# Nanobody mutants against a RelE/ParE family toxin

The target was a type II toxin-antitoxin system RelE/ParE family toxin from Pseudomonadota.

Target sequence: MPSVIVTQSARADLVRLREFLLEHSTQAANRFGRTLADVLDALAVNPRLGRPVESVVGLHRLVIPFGAAGYVLHYRYITDADGLFVLTIRHSREQGD

Starting nanobody, numbered sequentially along the chain: EVQLVESGGGLVQAGGSLRLSCAASGFTISNENTYWYRQAPGKEREWVAAIIGKRLIYYADSVKGRFTISRDNSKNTVYLQMNSLKPEDTAVYYCNVHVRRSPYISYDYWGQGTQVTVSS

All complexes described here were modeled, and their binding outcomes were predicted rather than measured.

## E32Y/L56I/H98R

With E32Y/L56I/H98R, computed binding went down relative to the starting design. In the binder's CDR2, L56 had rested against target I64 and P65, whereas isoleucine reached only P65. In CDR3, H98 had hydrogen-bonded to target D41 and touched V45; arginine lay against M1 and V45 without that bond. CDR1 position 32 made no lasting contact as either residue. The loss could not be assigned to one mutation.

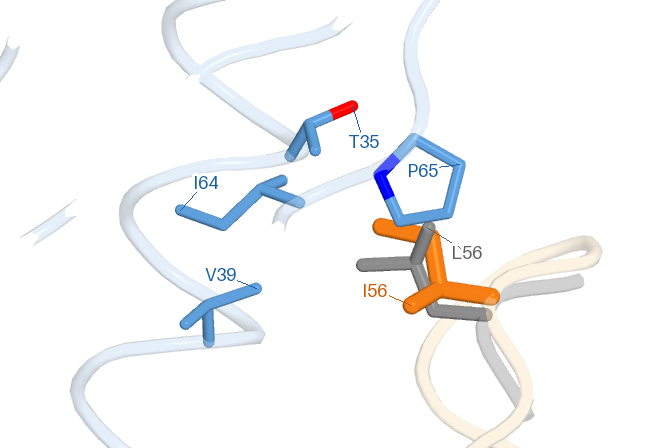
L56I near target T35, V39, I64 and P65, with the old side chain gray, the new one orange and target residues blue. The close-ups each come from a single predicted structure, whose polar contacts are dashed; a bond that most other predictions lack is treated as absent in the text.

## H98K/R100N

The double mutant H98K/R100N sent computed binding sharply down. Both CDR3 residues had engaged the carboxylate of target D41, H98 through a hydrogen bond and R100 through a salt bridge. The mutant could not be placed reliably on the target, so its contacts were unknown. Disturbing both partners of D41 at once may have been costly.

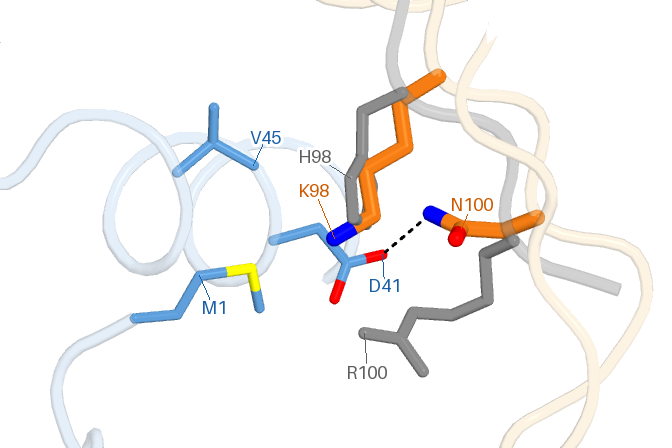
H98K and R100N with target M1, D41 and V45.

## G53N

G53N alone lowered computed binding greatly. The CDR2 glycine had only grazed target D38, and asparagine pressed against it, so added contact did not explain the result. Glycine fits tight spaces and adopts backbone angles that most residues disfavor, and either property may have mattered here.

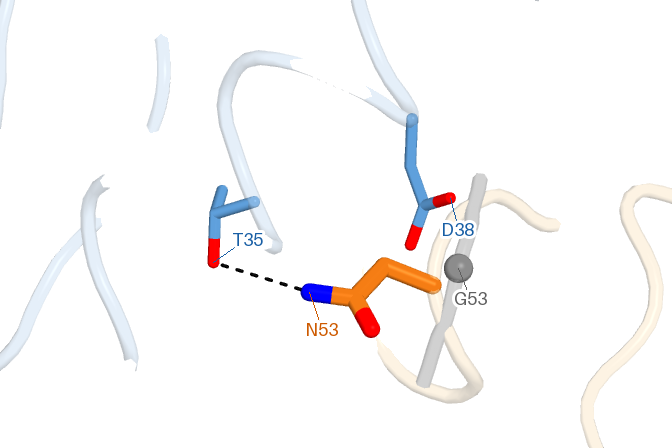
G53N beside target T35 and D38.

## G53A/H98Y

Computed binding went down for G53A/H98Y. The binder's A53 touched target T35 and D38, while Y98 lay against M1 and V45 without the histidine's hydrogen bond to D41. The binder also shifted on the target. Crowding at position 53 or the missing polar bond could have been responsible.

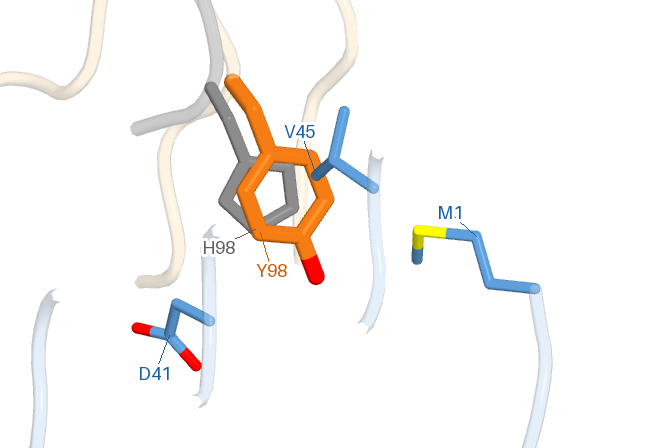
H98Y with target M1, D41 and V45.

## Y35F/I52E/H98Y

Y35F/I52E/H98Y brought a large drop in computed binding, and no dependable binding arrangement emerged. Originally, Y35 in CDR1 had touched target V45, I52 in CDR2 had covered D38, V39 and A42, and H98 had bonded to D41. Glutamate at 52 would put a negative charge beside an aspartate and two nonpolar residues, a plausible but unisolated cause.

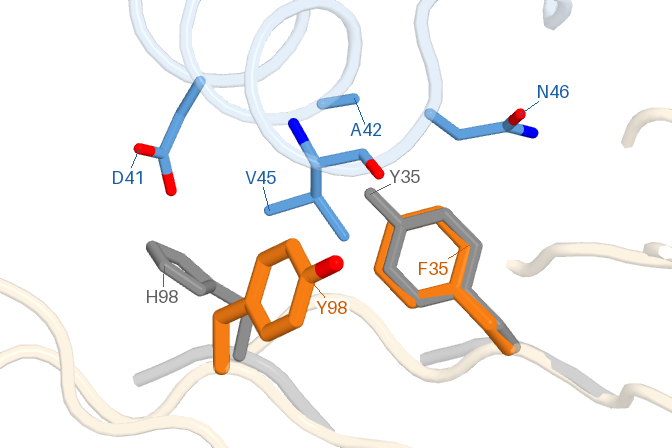
H98Y and Y35F, laid onto the earlier design's pose, with target D41, A42, V45 and N46.

## G53N/R100Y

For G53N/R100Y, computed binding fell steeply, and the modeled complex was too uncertain to interpret. Tyrosine lacked the charge that had paired the binder's R100 with target D41. However, G53N beside target D38 had already been very damaging alone, so this mutant said little about position 100.

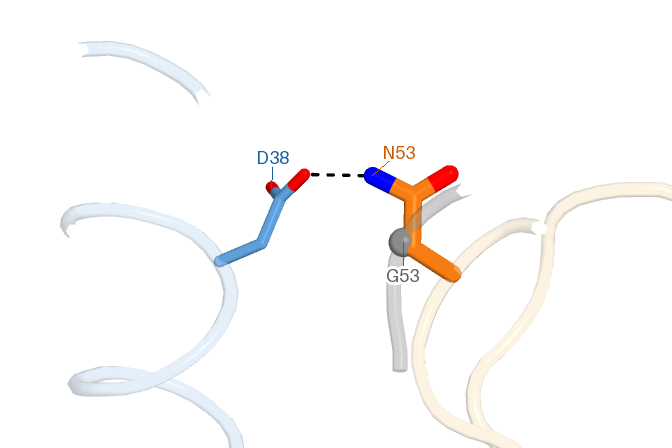
G53N next to target D38.

## Y58F

The single mutation Y58F took computed binding far down. This CDR2 tyrosine had lain against target L49 and L62 and hydrogen-bonded to the backbone of V63, in a strand. Phenylalanine kept both leucine contacts but lost the bond. Since the two residues differ only by a hydroxyl, that bond appeared to be an important anchor.

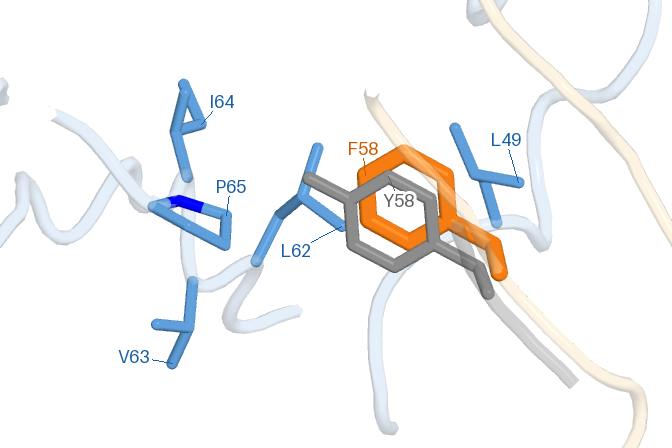
Y58F among target L49, L62, V63, I64 and P65.

## Y35N/G53S/L56P

Computed binding dropped heavily with Y35N/G53S/L56P, leaving no trustworthy picture of the interface. The mutations removed the binder's aromatic ring at target V45, added a side chain beside D38, and replaced the leucine at I64 and P65 with a backbone-constraining proline. Any of these could have contributed.

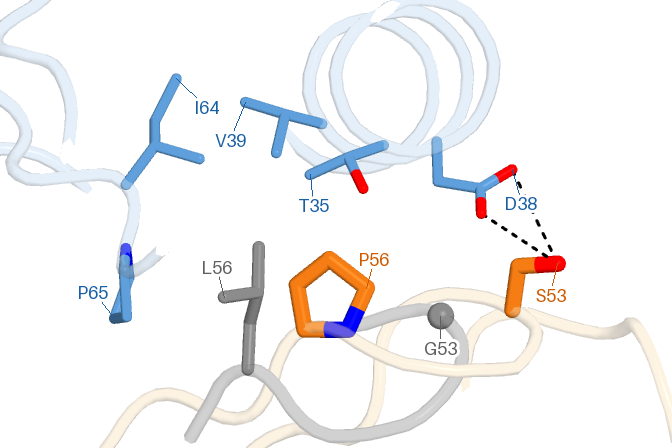
L56P and G53S with target T35, D38, V39, I64 and P65.

## Y58W/N96I/R100K

Y58W/N96I/R100K also drove computed binding far down, with the binder's placement left uncertain. Tryptophan was bulkier than Y58 and lacked the hydroxyl implicated in bonding to target V63. In CDR3, N96 had only brushed target V45, and lysine preserved the charge with which R100 had met D41. Given Y58F, position 58 was the likeliest suspect. The starting sequence remained the best design so far.

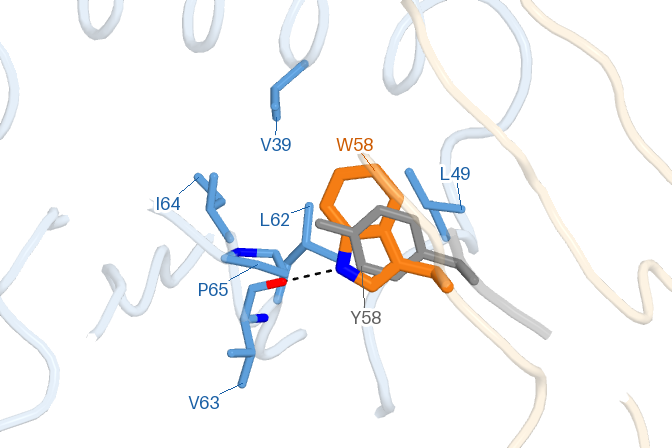
Y58W with target V39, L49, L62, V63, I64 and P65.

## T28S/K54P/H98R

With T28S/K54P/H98R, computed binding went up, making this the best design so far. The binder's R98 formed a salt bridge with target D41 and lay against M1, D41 and V45, while R100 gave up its own bridge. Arginine suited this spot chemically, with a hydrocarbon stem for the valine and a charged tip for the aspartate.

CDR1 position 28 stayed out of steady contact, and P54 in CDR2 skimmed target D38 as lysine had, though proline may have stiffened the loop. H98R had formed no such bridge in E32Y/L56I/H98R, so its effect seemed to depend on its companions. All three mutations were carried forward.

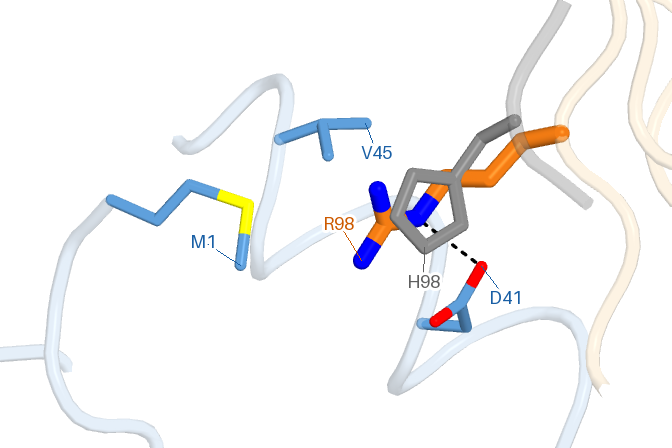
H98R with target M1, D41 and V45.

## L56I

Added alone to the new design, L56I raised computed binding and was retained. Isoleucine again touched target P65 but not I64. Elsewhere, the binder's framework residue Y37 gained a hydrogen bond to target N46, and R98 lost some close contact with D41 while keeping its salt bridge. The branched side chain may have let the binder settle slightly differently. Its earlier appearance in a losing triple mutant had thus been a poor guide to its effect here.

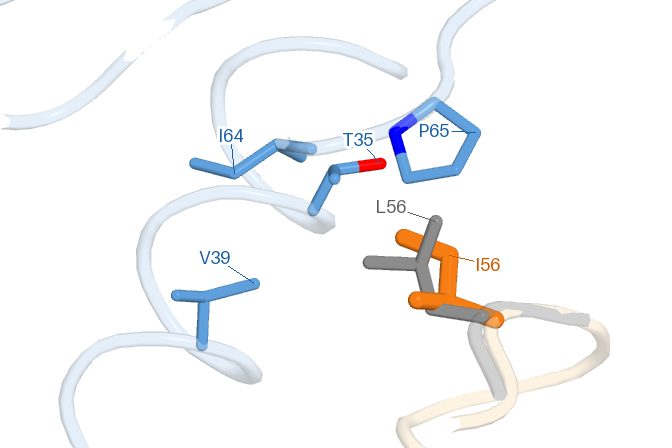
L56I near target T35, V39, I64 and P65.

## Y35L/G53D

Y35L/G53D cut computed binding sharply, and the mutant had no convincing position on the target. In the best design so far, Y35 had covered target A42 and V45, a helical surface that the smaller leucine might fill less well. Aspartate at 53 would add both bulk and a repelling charge beside target D38. The two effects were not separated.

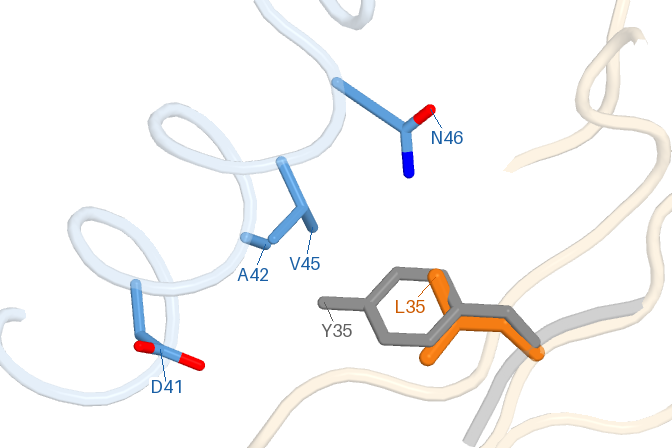
Y35L, laid onto the earlier design's pose, with target D41, A42, V45 and N46.

## P54Y/R98G

A large fall in computed binding followed P54Y/R98G. Glycine lost the arginine's salt bridge to target D41 and its contact with V45, and Y54 made no steady contact. The binder's hydrogen bonds from Y37 to target N46 and from S106 to D41 also disappeared. R100 resumed its bridge to D41, which evidently did not compensate. Losing R98 was a likely cause, although the proline was removed too.

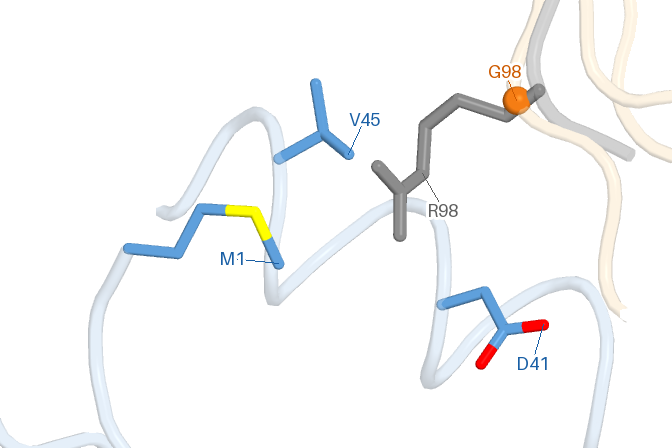
R98G with target M1, D41 and V45.

## R55D/S106A

Computed binding went up with R55D/S106A, which became the best design so far. The binder's R55, in CDR2, had sat close to the like-charged target R31; aspartate removed that pairing without making a steady contact of its own. In CDR3, alanine gave up the hydrogen bond from S106 to target D41. Relief of repulsion may have outweighed the lost bond, but neither mutation was tried alone.

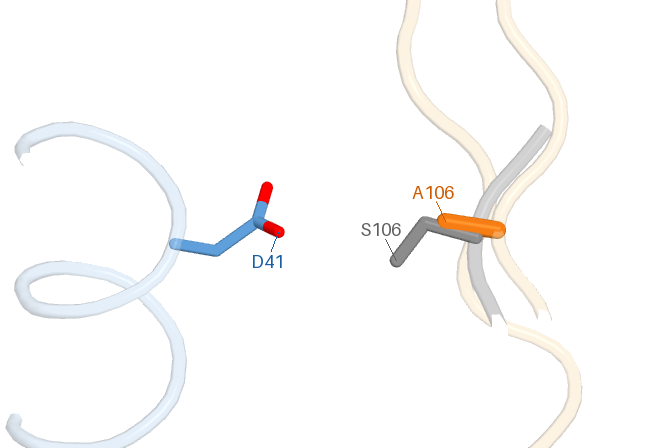
S106A near target D41.

## P54V/Y58T

P54V/Y58T pushed computed binding far down. The short T58 touched target L49 but reached neither L62 nor the V63 backbone, and V54 lost the proline's faint contact with D38. The binder's Y37 also lost its bond to target N46, and R100 its contact with D41. Together with Y58F, this suggested that position 58 needed a hydroxyl held at the end of a long ring.

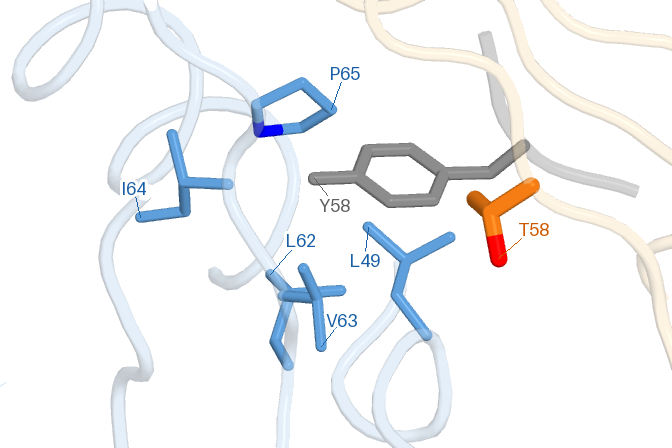
Y58T with target L49, L62, V63, I64 and P65.

## I29V

After I29V, computed binding was essentially unchanged. Neither isoleucine nor valine at this CDR1 position made a persistent contact with the target, consistent with the small effect of removing one carbon. The mutation was not kept.

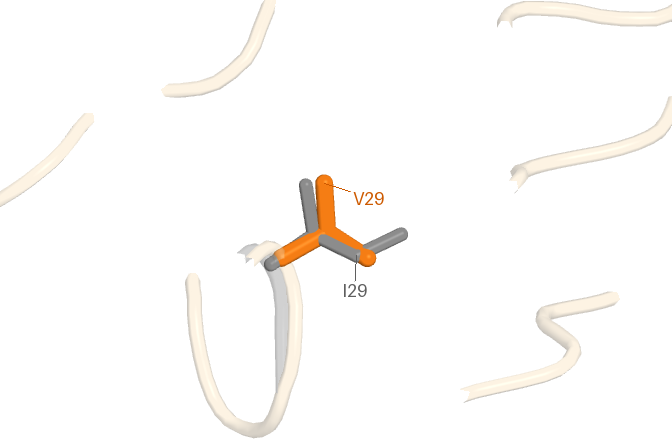
I29V, with no target residue close enough to be drawn.

## I52M

I52M on its own made computed binding go far down. The binder's isoleucine had covered target D38, V39 and A42, but methionine held only A42. Binder I56 exchanged target P65 for T35, Y37 lost its bond to N46, and R98 gained contact with M1. A compact, branched side chain apparently seated the binder on this helix better than a long, flexible one of similar hydrophobicity.

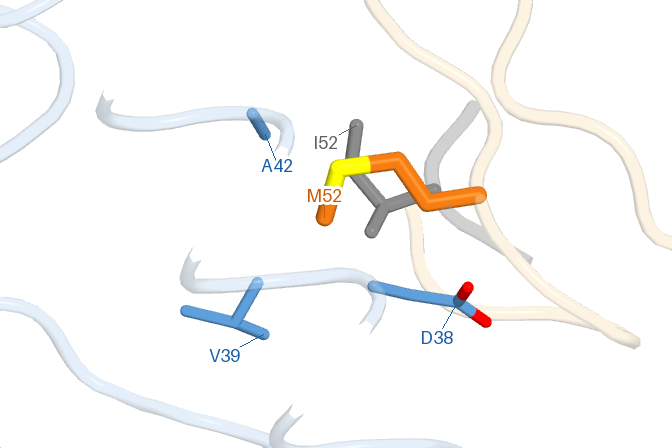
I52M against target D38, V39 and A42.

## The final design

The best design overall carried T28S/K54P/R55D/L56I/H98R/S106A. Its computed binding was far above that of the starting nanobody, and its interface was predicted with confidence.

Final sequence: EVQLVESGGGLVQAGGSLRLSCAASGFSISNENTYWYRQAPGKEREWVAAIIGPDIIYYADSVKGRFTISRDNSKNTVYLQMNSLKPEDTAVYYCNVRVRRSPYIAYDYWGQGTQVTVSS

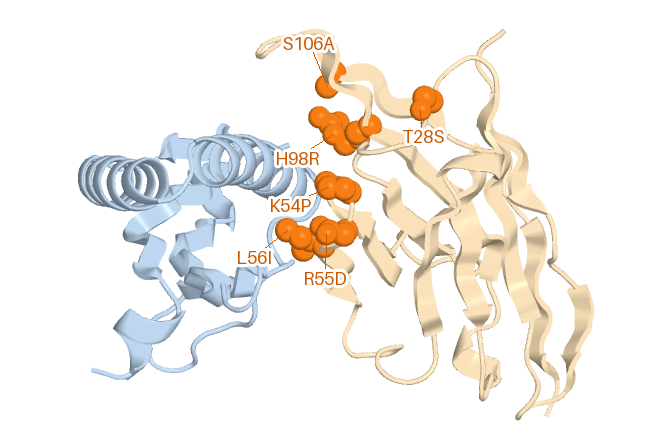
The whole final complex, with the target pale blue, the binder pale orange and side chains that differ from the start as orange spheres.

## What the target wants from a binder

The predictions favored close fit to the target's helix from D38 to V45 and to the strand from L62 to P65. Single mutations gave the clearest guidance, all in the binder's CDR2. Position 52 favored isoleucine against target D38, V39 and A42, and position 53 favored glycine. Position 56 favored isoleucine beside target P65. Position 58 favored tyrosine, with its ring against target L49 and L62 and its hydroxyl available to the V63 backbone.

Evidence from combined mutations favored arginine at binder position 98, bridging to target D41 and lying against V45, with R100 alongside D41 and proline at 54. The final model also placed binder N33 in a hydrogen bond with the target's D38 backbone, Y35 against A42, Y37 in a hydrogen bond with N46, and framework W47 against N46 and L49. None of these four was tested alone.

The predictions argued against adding a side chain at binder position 53, using methionine at 52, or replacing the tyrosine at 58. More tentatively, they disfavored acidic residues facing target D38 and a positive charge near target R31.